# Side-chain replacements in a minibinder against a Vibrionaceae copper-binding protein

The target was a copper-binding protein from Vibrionaceae.

Target sequence: MNLVSRYPLIVATLLSLSAPQAYAETQADTFRQLSAEDALEASHQWHHTGEASVKVYPDRIEASFADQSSATIPTGDQFLLSVAPYEDVTHGCTFHVPTGCQGEMVEKAMMVKITNAETQEVIQSGMVRTQKDGFIDFWLPKDHRYQFTFTYKGKTTSEVLSTDANSRTCITTMQLL

Starting minibinder sequence: MTYVFETPAGTITITLDEDLNVTVEADGDVTTYVYRFDDYTAVIVEYKEDDVDYLFLFDKDGNLLAIAENR

Here is the predicted structure of the unmutated complex.
Amino acid sequence: MNLVSRYPLIVATLLSLSAPQAYAETQADTFRQLSAEDALEASHQWHHTGEASVKVYPDRIEASFADQSSATIPTGDQFLLSVAPYEDVTHGCTFHVPTGCQGEMVEKAMMVKITNAETQEVIQSGMVRTQKDGFIDFWLPKDHRYQFTFTYKGKTTSEVLSTDANSRTCITTMQLL
Amino acid sequence: MTYVFETPAGTITITLDEDLNVTVEADGDVTTYVYRFDDYTAVIVEYKEDDVDYLFLFDKDGNLLAIAENR
């Protein structure tokens, strides 16, 4: 009748703080905050690194990252024409991949003239330089045709490029002769 | 106007007259290209043995706008 042992069993409740899974901003989360122009520029940091795959379509930029995240950025009213003028060697390309495409002419200064092919308005005329990937990136209004002419030393190339929904974003057909 | 450029490959002298006719004098064996656009004149001086060329861009008044080196 007289030995109810009242030991409070101190159950040390391990408060398993279920650690909130640490929220980390994904690479896609950071990337999708960029404008289309800034996203393209940022994509060059992943050129041949394997960290990302970025592709530019007429209406959007699609990216996938090593953390398995993905992003899509609409281009709005602008169209990317990524152009790699070449002398001897080129590759087939339809939609630009800033993480993988490589042009022959790296960091070369040349003259460009761009006119609207319908109105003859001069859009751009002056000196440009190919990037480390051999491309020059031009953001132009959608749904137009543009006459592009490059001059490099004694060589020239000219082509009418289109910015409609069926157009290429990657231009590797312009041979300097 | 007369512009003098000292380069590792040699001295380049570019003269533009009142009509923007271009004369290029350069040390060494060079090939020169002159391109006229509505708003610009581009002069390229190539030192083929040195594997280098220089692009000089002038405005419609003959002022130097830019210089580029290509290797």
């Amino acid at each position: 009748m007289n030995l109810v042992s009242r030991y409070p069993l101190i159950v040390a409740t391990l408060l398993s703080l279920s650690a909130p899974q640490a929220y980390a901003e994904t690479q896609a989360d950071t990337f999708r905050q960029l404008s289309a122009e800034d996203a393209l520029e940022a994509s060059h940091q992943w050129h041949h690194t394997g960290e990302a795959s970025v592709k530019v379509y007429p209406d959007r930029i699609e990216a996938s990252f090593a953390d398995q995240s993905s992003a899509t950025i609409p281009t709005g009213d602008q169209f990317l024409l990524s152009v790699a003028p070449y002398e001897d060697v080129t590759h087939g390309c339809t939609f630009h991949v800033p993480t993988g495409c490589q042009g022959e002419m790296v960091e070369k200064a040349m003259m460009v003239k761009i006119t609207n092919a319908e109105t003859q308005e001069v859009i751009q005329s002056g000196m440009v330089r190919t990037q480390k990937d051999g491309f020059i990136d031009f953001w132009l209004p959608k749904d137009h045709r543009y006459q592009f002419t490059f001059t490099y030393k004694g060589k020239t190339t000219s082509e009418v490029l289109s910015t409609d929904a069926n157009s290429r974003t990657c231009i590797t057909t312009m041979q300097l002769l | 106007m007369t512009y003098v450029f000292e380069t590792p490959a040699g001295t380049i002298t570019i003269t533009l007259d009142e009509d923007l006719n271009v004369t290029v004098e350069a040390d060494g064996d060079v090939t020169t290209y002159v391109y006229r656009f509505d708003d610009y004149t581009a002069v390229i001086v190539e030192y083929k043995e040195d594997d280098v060329d220089y692009l000089f861009l002038f405005d419609k008044d003959g002022n130097l706008l830019a210089i580029a080196e290509n290797r």

All structures and effects described here were obtained by calculation, and none was measured in an experiment.

## L20→N/Y35→L/E46→D/L55→Q

Predicted binding was stronger for L20→N/Y35→L/E46→D/L55→Q than for the starting design. Binder L55 had rested against target M110, M111 and M127, whereas Q55 hydrogen-bonded to the backbone of target A109. Binder D46 preserved the salt bridge to target K153. L35 still touched target T151 but gave up the tyrosine's packing and backbone hydrogen bonds with K153 and G154, and binder position 20 stayed outside the interface. Elsewhere, binder A66 met target M127, and binder N70 gained a hydrogen bond to target R129.

An amide is a good partner for an exposed strand backbone, but the share of Q55 in the gain could not be isolated. This mutant became the parent sequence.

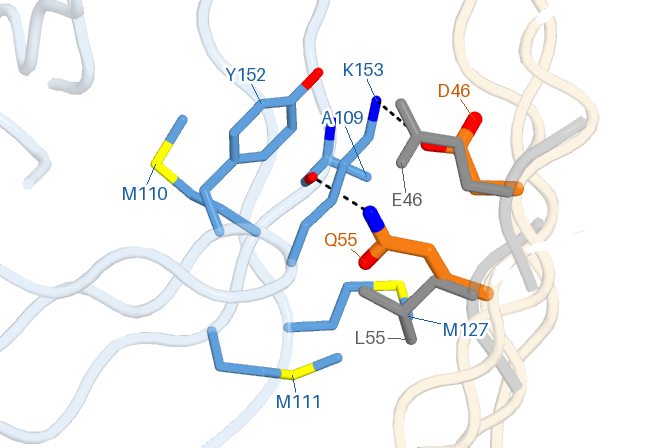
L55→Q and E46→D near target A109, M110, M111, M127 and K153, with old side chains in gray, new ones in orange and target residues in blue. The close-ups each come from a single predicted structure, whose polar contacts are dashed; the discussion ignores those that don't recur across predictions.

## Y33→D/D46→E/L57→A/E69→D

The calculation strongly disfavored Y33→D/D46→E/L57→A/E69→D, and no reliable binding geometry emerged. In the parent sequence, Y33 lay against target K153 and G154, L57 covered target M111 and M127, and the backbone of E69 bonded to target R129. Glutamate at binder position 46 had already paired with target K153 in the starting design, so the loss of nonpolar surface at 33 and 57 was a likelier, though unproven, cause. None of these replacements was kept.

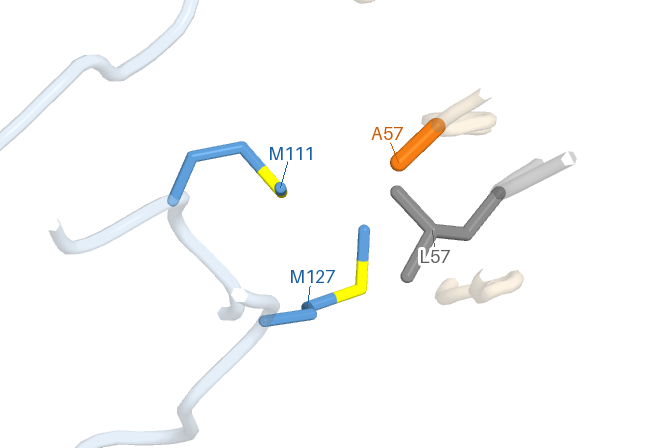
L57→A beside target M111 and M127.

## P8→E

P8→E left predicted binding essentially unchanged. Neither residue made a persistent contact with the target from this binder loop, and the parent sequence kept its proline.

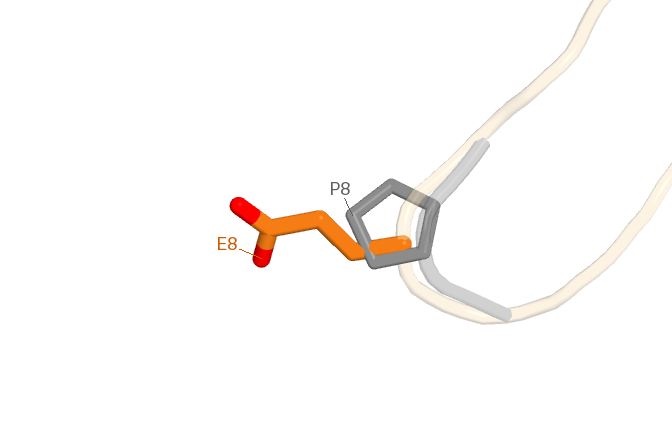
P8→E, with no target residue near enough to be drawn.

## L57→Y

The L57→Y mutant was predicted to bind much more weakly and could not be placed on the target with confidence. Leucine had offered an aliphatic surface to target M111 and M127. The longer, rigid ring of tyrosine and its hydroxyl may have been hard to accommodate against these methionines. L57 was retained.

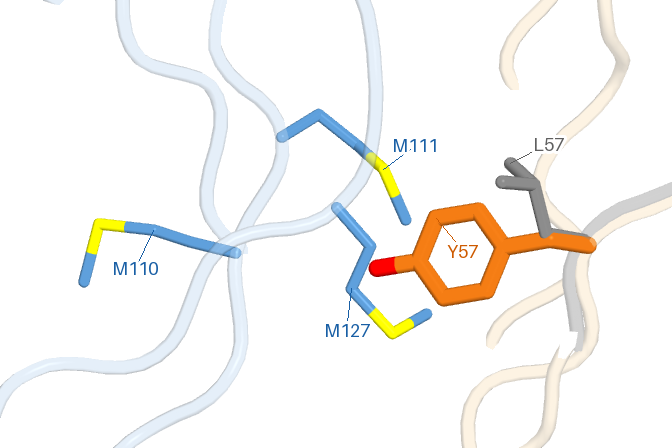
L57→Y, superimposed on the parent's pose, with target M110, M111 and M127.

## D46→N

With D46→N, predicted binding became far weaker, and the arrangement of the complex was uncertain. Asparagine is close to aspartate in size but lacks the charge for a salt bridge with target K153. Since both aspartate and glutamate had formed that bridge, negative charge appeared to be the important property. The aspartate stayed.

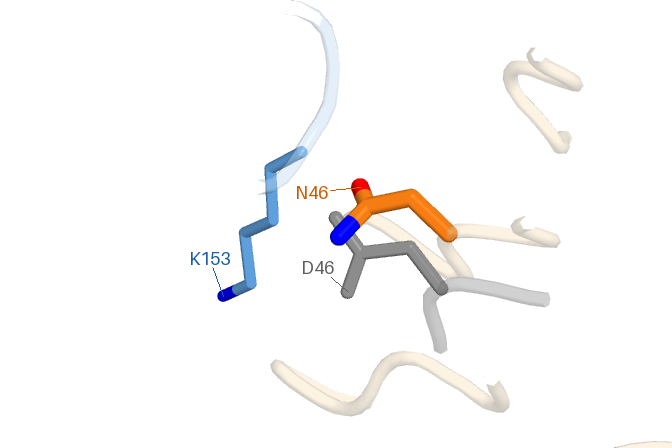
D46→N next to target K153.

## A68→L

A68→L was heavily disfavored by the calculation, which found no dependable orientation for the binder. The alanine methyl group had sat directly against target M127, probably leaving too little room for leucine. The replacement was discarded.

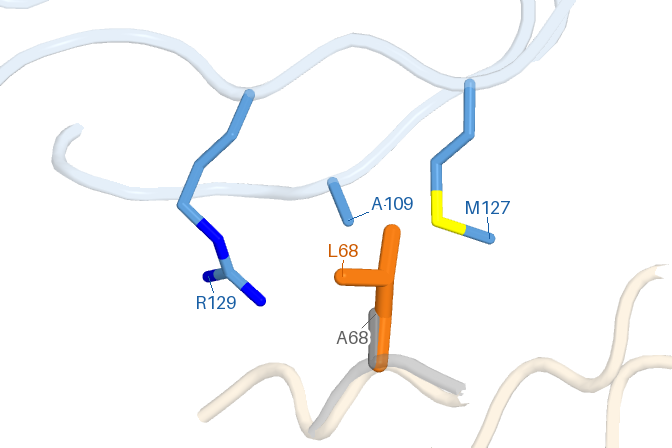
A68→L, overlaid on the parent's pose, with target A109, M127 and R129.

## F37→D

The F37→D mutant was predicted to bind more tightly. Phenylalanine had touched target M111, whereas aspartate formed a salt bridge with target K113 and a hydrogen bond with S125. Binder L35 and Y40 took over the contact with M111, and binder I44 reached target K153. Meanwhile, binder D38 lost its own bridge to K113, and binder A66 left target M127.

Position 37 apparently lay on the border between nonpolar and polar target surface, where an acid could serve well while its neighbors covered the methionine. D37 entered the parent sequence.

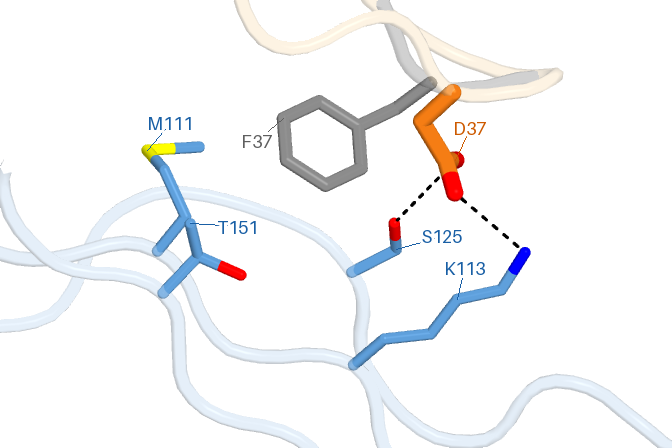
F37→D among target M111, K113, S125 and T151.

## Y33→V/L35→A/L57→R/E69→Q

Much weaker binding was predicted for Y33→V/L35→A/L57→R/E69→Q, which gave no well-defined complex. The replacements shortened binder Y33, which had contacted target K153 and G154, and binder L35, which had contacted target M111 and T151. They also put a charge where L57 had met target M111 and M127. Binder E69 had bonded to target R129 through its backbone, making its side chain a less obvious suspect. The effects could not be separated, and the mutant was set aside.

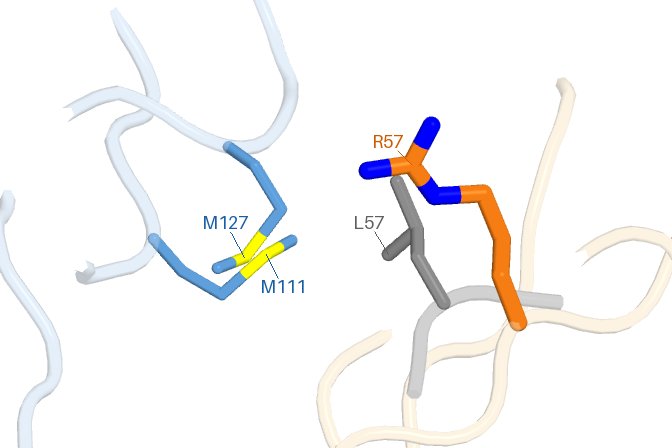
L57→R beside target M111 and M127.

## Y40→F

The calculation favored Y40→F. Both rings lay against target M111, S125 and G126, so the hydroxyl was unnecessary for these contacts. Nearby, binder L57 exchanged target M111 for G126, and binder A66 regained target M127. Removing the polar group may have let this largely nonpolar region settle more comfortably. F40 was carried forward in the parent sequence.

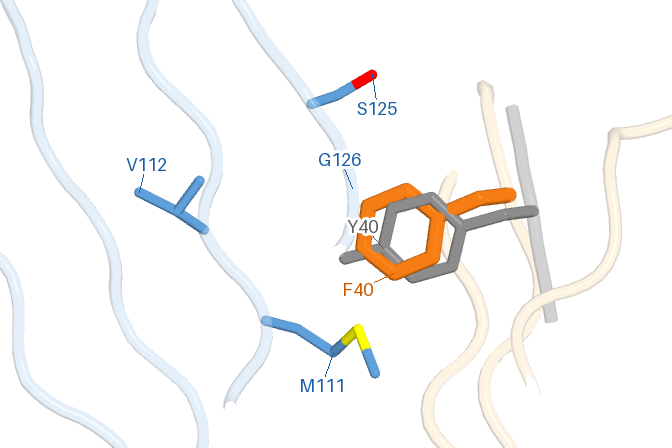
Y40→F with target M111, V112, S125 and G126.

## A42→L

Predicted binding was much weaker after A42→L. Leucine touched target M111 as alanine had, and binder L57 returned to that methionine. However, packing was lost between binder L35 and target M111, binder D37 and target K113, and binder F40 and target S125. The extra bulk seemed to displace its neighbors, and A42 was kept.

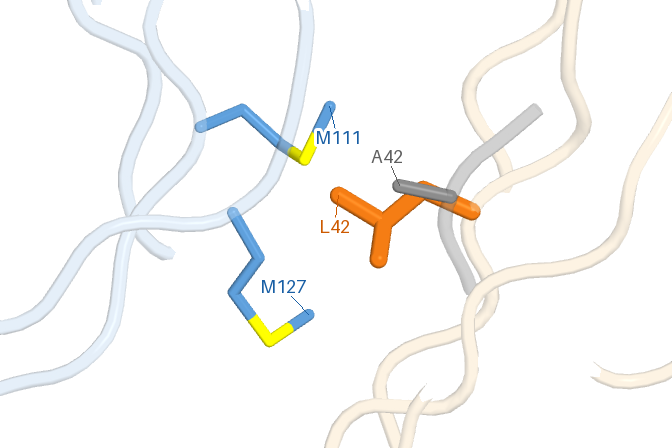
A42→L near target M111 and M127.

## I67→V

The calculation was indifferent to I67→V. Isoleucine had only grazed target M127, and valine made no lasting contact, so little was at stake. The parent sequence was left as it was.

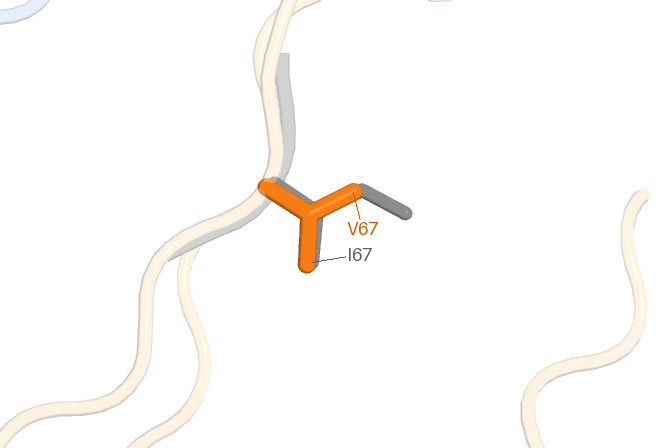
I67→V, with no target residue within drawing distance.

## R71→Q

The R71→Q mutant was predicted to bind about as well as the parent sequence. This terminal binder residue hydrogen-bonded to target K108 through its main chain, which glutamine did too. The replacement was not adopted.

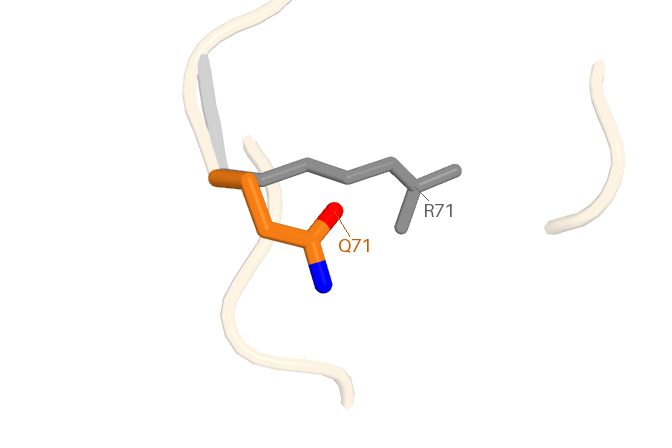
R71→Q, with no target residue close enough to appear.

## F40→L

F40→L greatly weakened predicted binding. Phenylalanine had spanned target M111, S125 and G126, but leucine reached only S125. Binder D37 also lost its packing against target K113, and binder L57 shifted from target G126 to M111. As both tyrosine and phenylalanine had covered the whole patch, a broad, flat ring appeared to matter more than hydrophobicity alone. F40 remained.

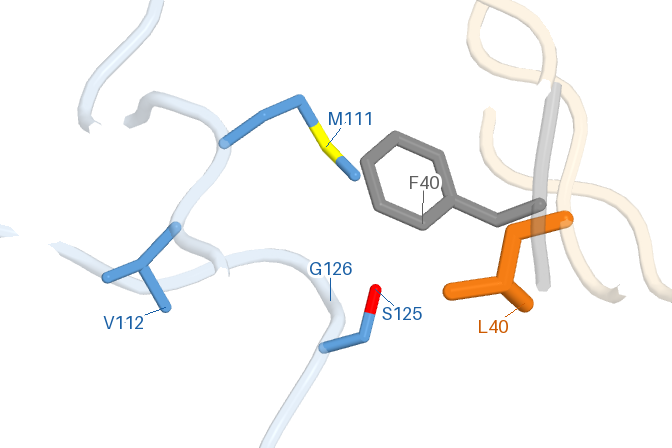
F40→L with target M111, V112, S125 and G126.

## L35→Y/D37→F/Q55→F/N70→D

The L35→Y/D37→F/Q55→F/N70→D mutant was strongly disfavored by the calculation, and its position on the target was unresolved. Binder positions 35 and 37 reverted to their starting residues, removing an acid that had paired with target K113. The other replacements removed the amides of binder Q55 and N70, residues that had both bonded to the backbone of target A109, with N70 also bonding to target R129. Neither phenylalanine nor a carboxylate can replace an amide as a hydrogen-bond donor. Any of these losses could have contributed, and the parent sequence stood.

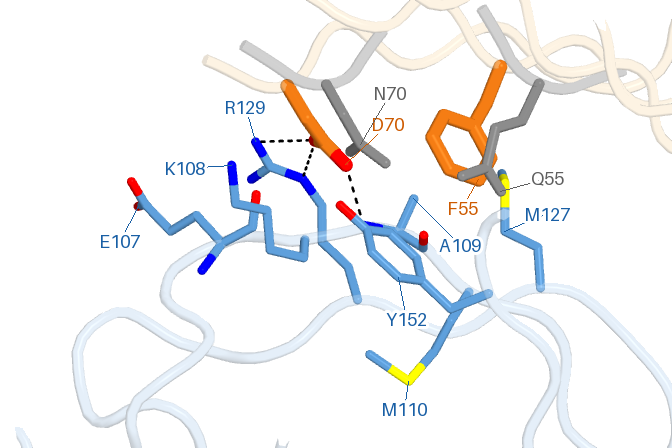
N70→D and Q55→F near target K108, A109, M110, M127 and R129.

## Y33→W/D37→R/L57→I/E69→D

For Y33→W/D37→R/L57→I/E69→D, predicted binding was far weaker, with no trustworthy model of the complex. Arginine at binder position 37 probably turned attraction to target K113 into repulsion. A larger ring beside target K153 and G154, or β-branching beside target G126 and M127, might also have fitted poorly, and the shorter acid at binder position 69 was never tested alone. The mutant was dropped.

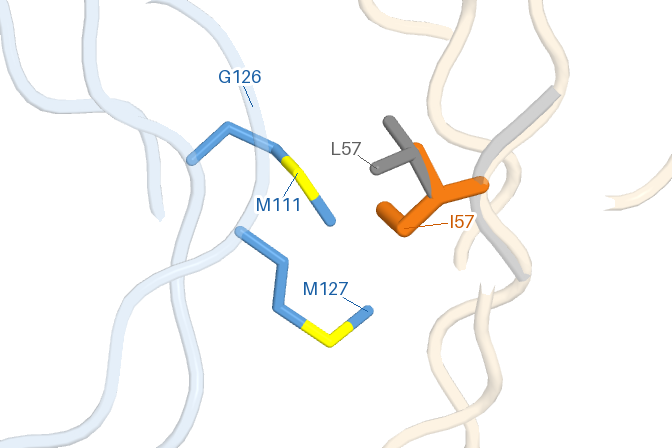
L57→I, superimposed on the parent's pose, with target M111, G126 and M127.

## A66→I

The A66→I mutant was predicted to bind more weakly. Both side chains touched target M127, and binder L57 gained a contact with target M111, so the contacts did not account for the decline. Crowding was one possibility. Alanine was retained.

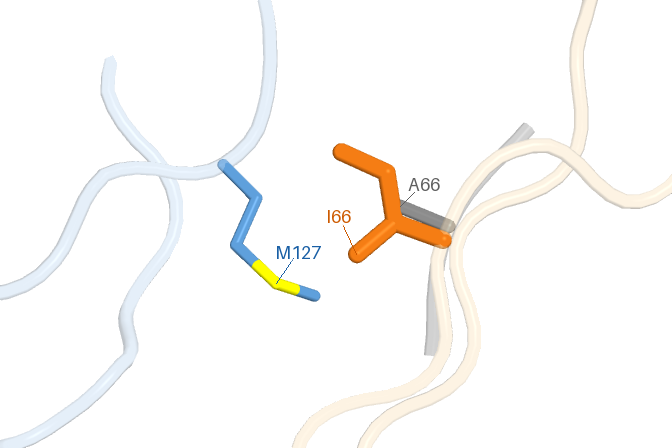
A66→I beside target M127.

## D39→S

The calculation disfavored D39→S. From a binder loop, aspartate had formed a salt bridge with target K113, whereas serine merely brushed target V122 and S125. Binder I44 also lost touch with target K153. The charge at 39 thus seemed useful even with binder D37 close by, and D39 was kept.

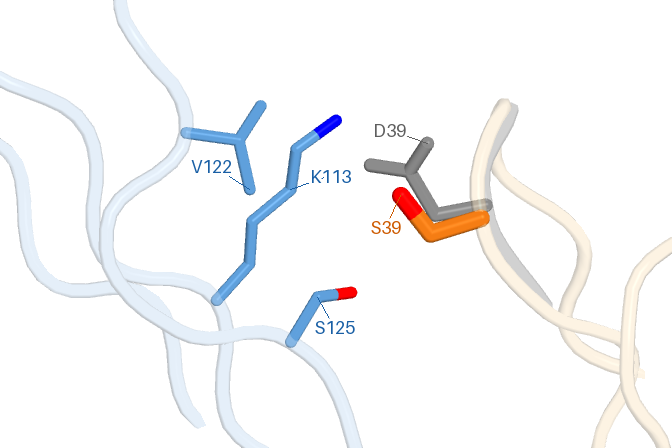
D39→S near target K113, V122 and S125.

## The resulting design

The best design overall carried L20→N/Y35→L/F37→D/Y40→F/E46→D/L55→Q. It was predicted to bind much more tightly than the starting minibinder, and its interface was modelled with confidence.

Final sequence: MTYVFETPAGTITITLDEDNNVTVEADGDVTTYVLRDDDFTAVIVDYKEDDVDYQFLFDKDGNLLAIAENR

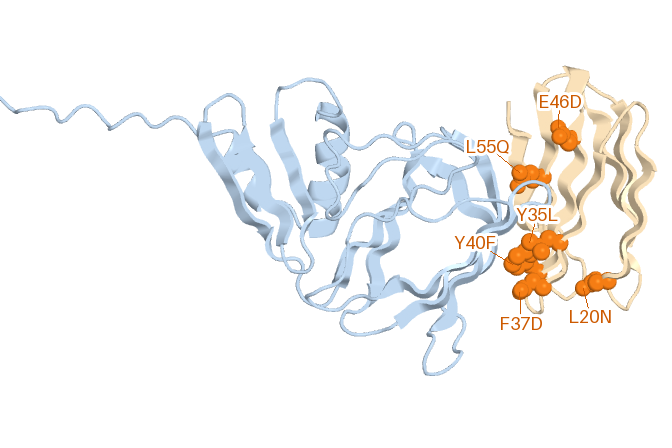
The whole final complex, with the target in pale blue, the binder in pale orange and the side chains that differ from the start as orange spheres.

## What the predictions favored against this target

Over target M111, G126 and M127, the predictions favored nonpolar side chains of closely matched size. The binder supplied an aromatic ring at 40, preferably phenylalanine, leucines at 35 and 57, and alanines at 42, 66 and 68. Enlarging these alanines, putting tyrosine at 57 or putting leucine at 40 each weakened predicted binding.

Around this patch, the calculation favored acids facing lysines: binder D37 and D39 at target K113, and binder D46 and D53 at target K153, which was also flanked by binder Y33 and I44. Neutral replacements at 39 and especially 46 were disfavored. Binder Q55 and N70 provided amides beside the backbone of target A109, although neither was varied alone. The tested replacements made little difference only where the side chain had little or no contact with the target, at binder positions 8, 67 and 71. The changes to avoid were those that crowded the methionines, removed the ring at 40 or took acidic partners away from target K113 and K153.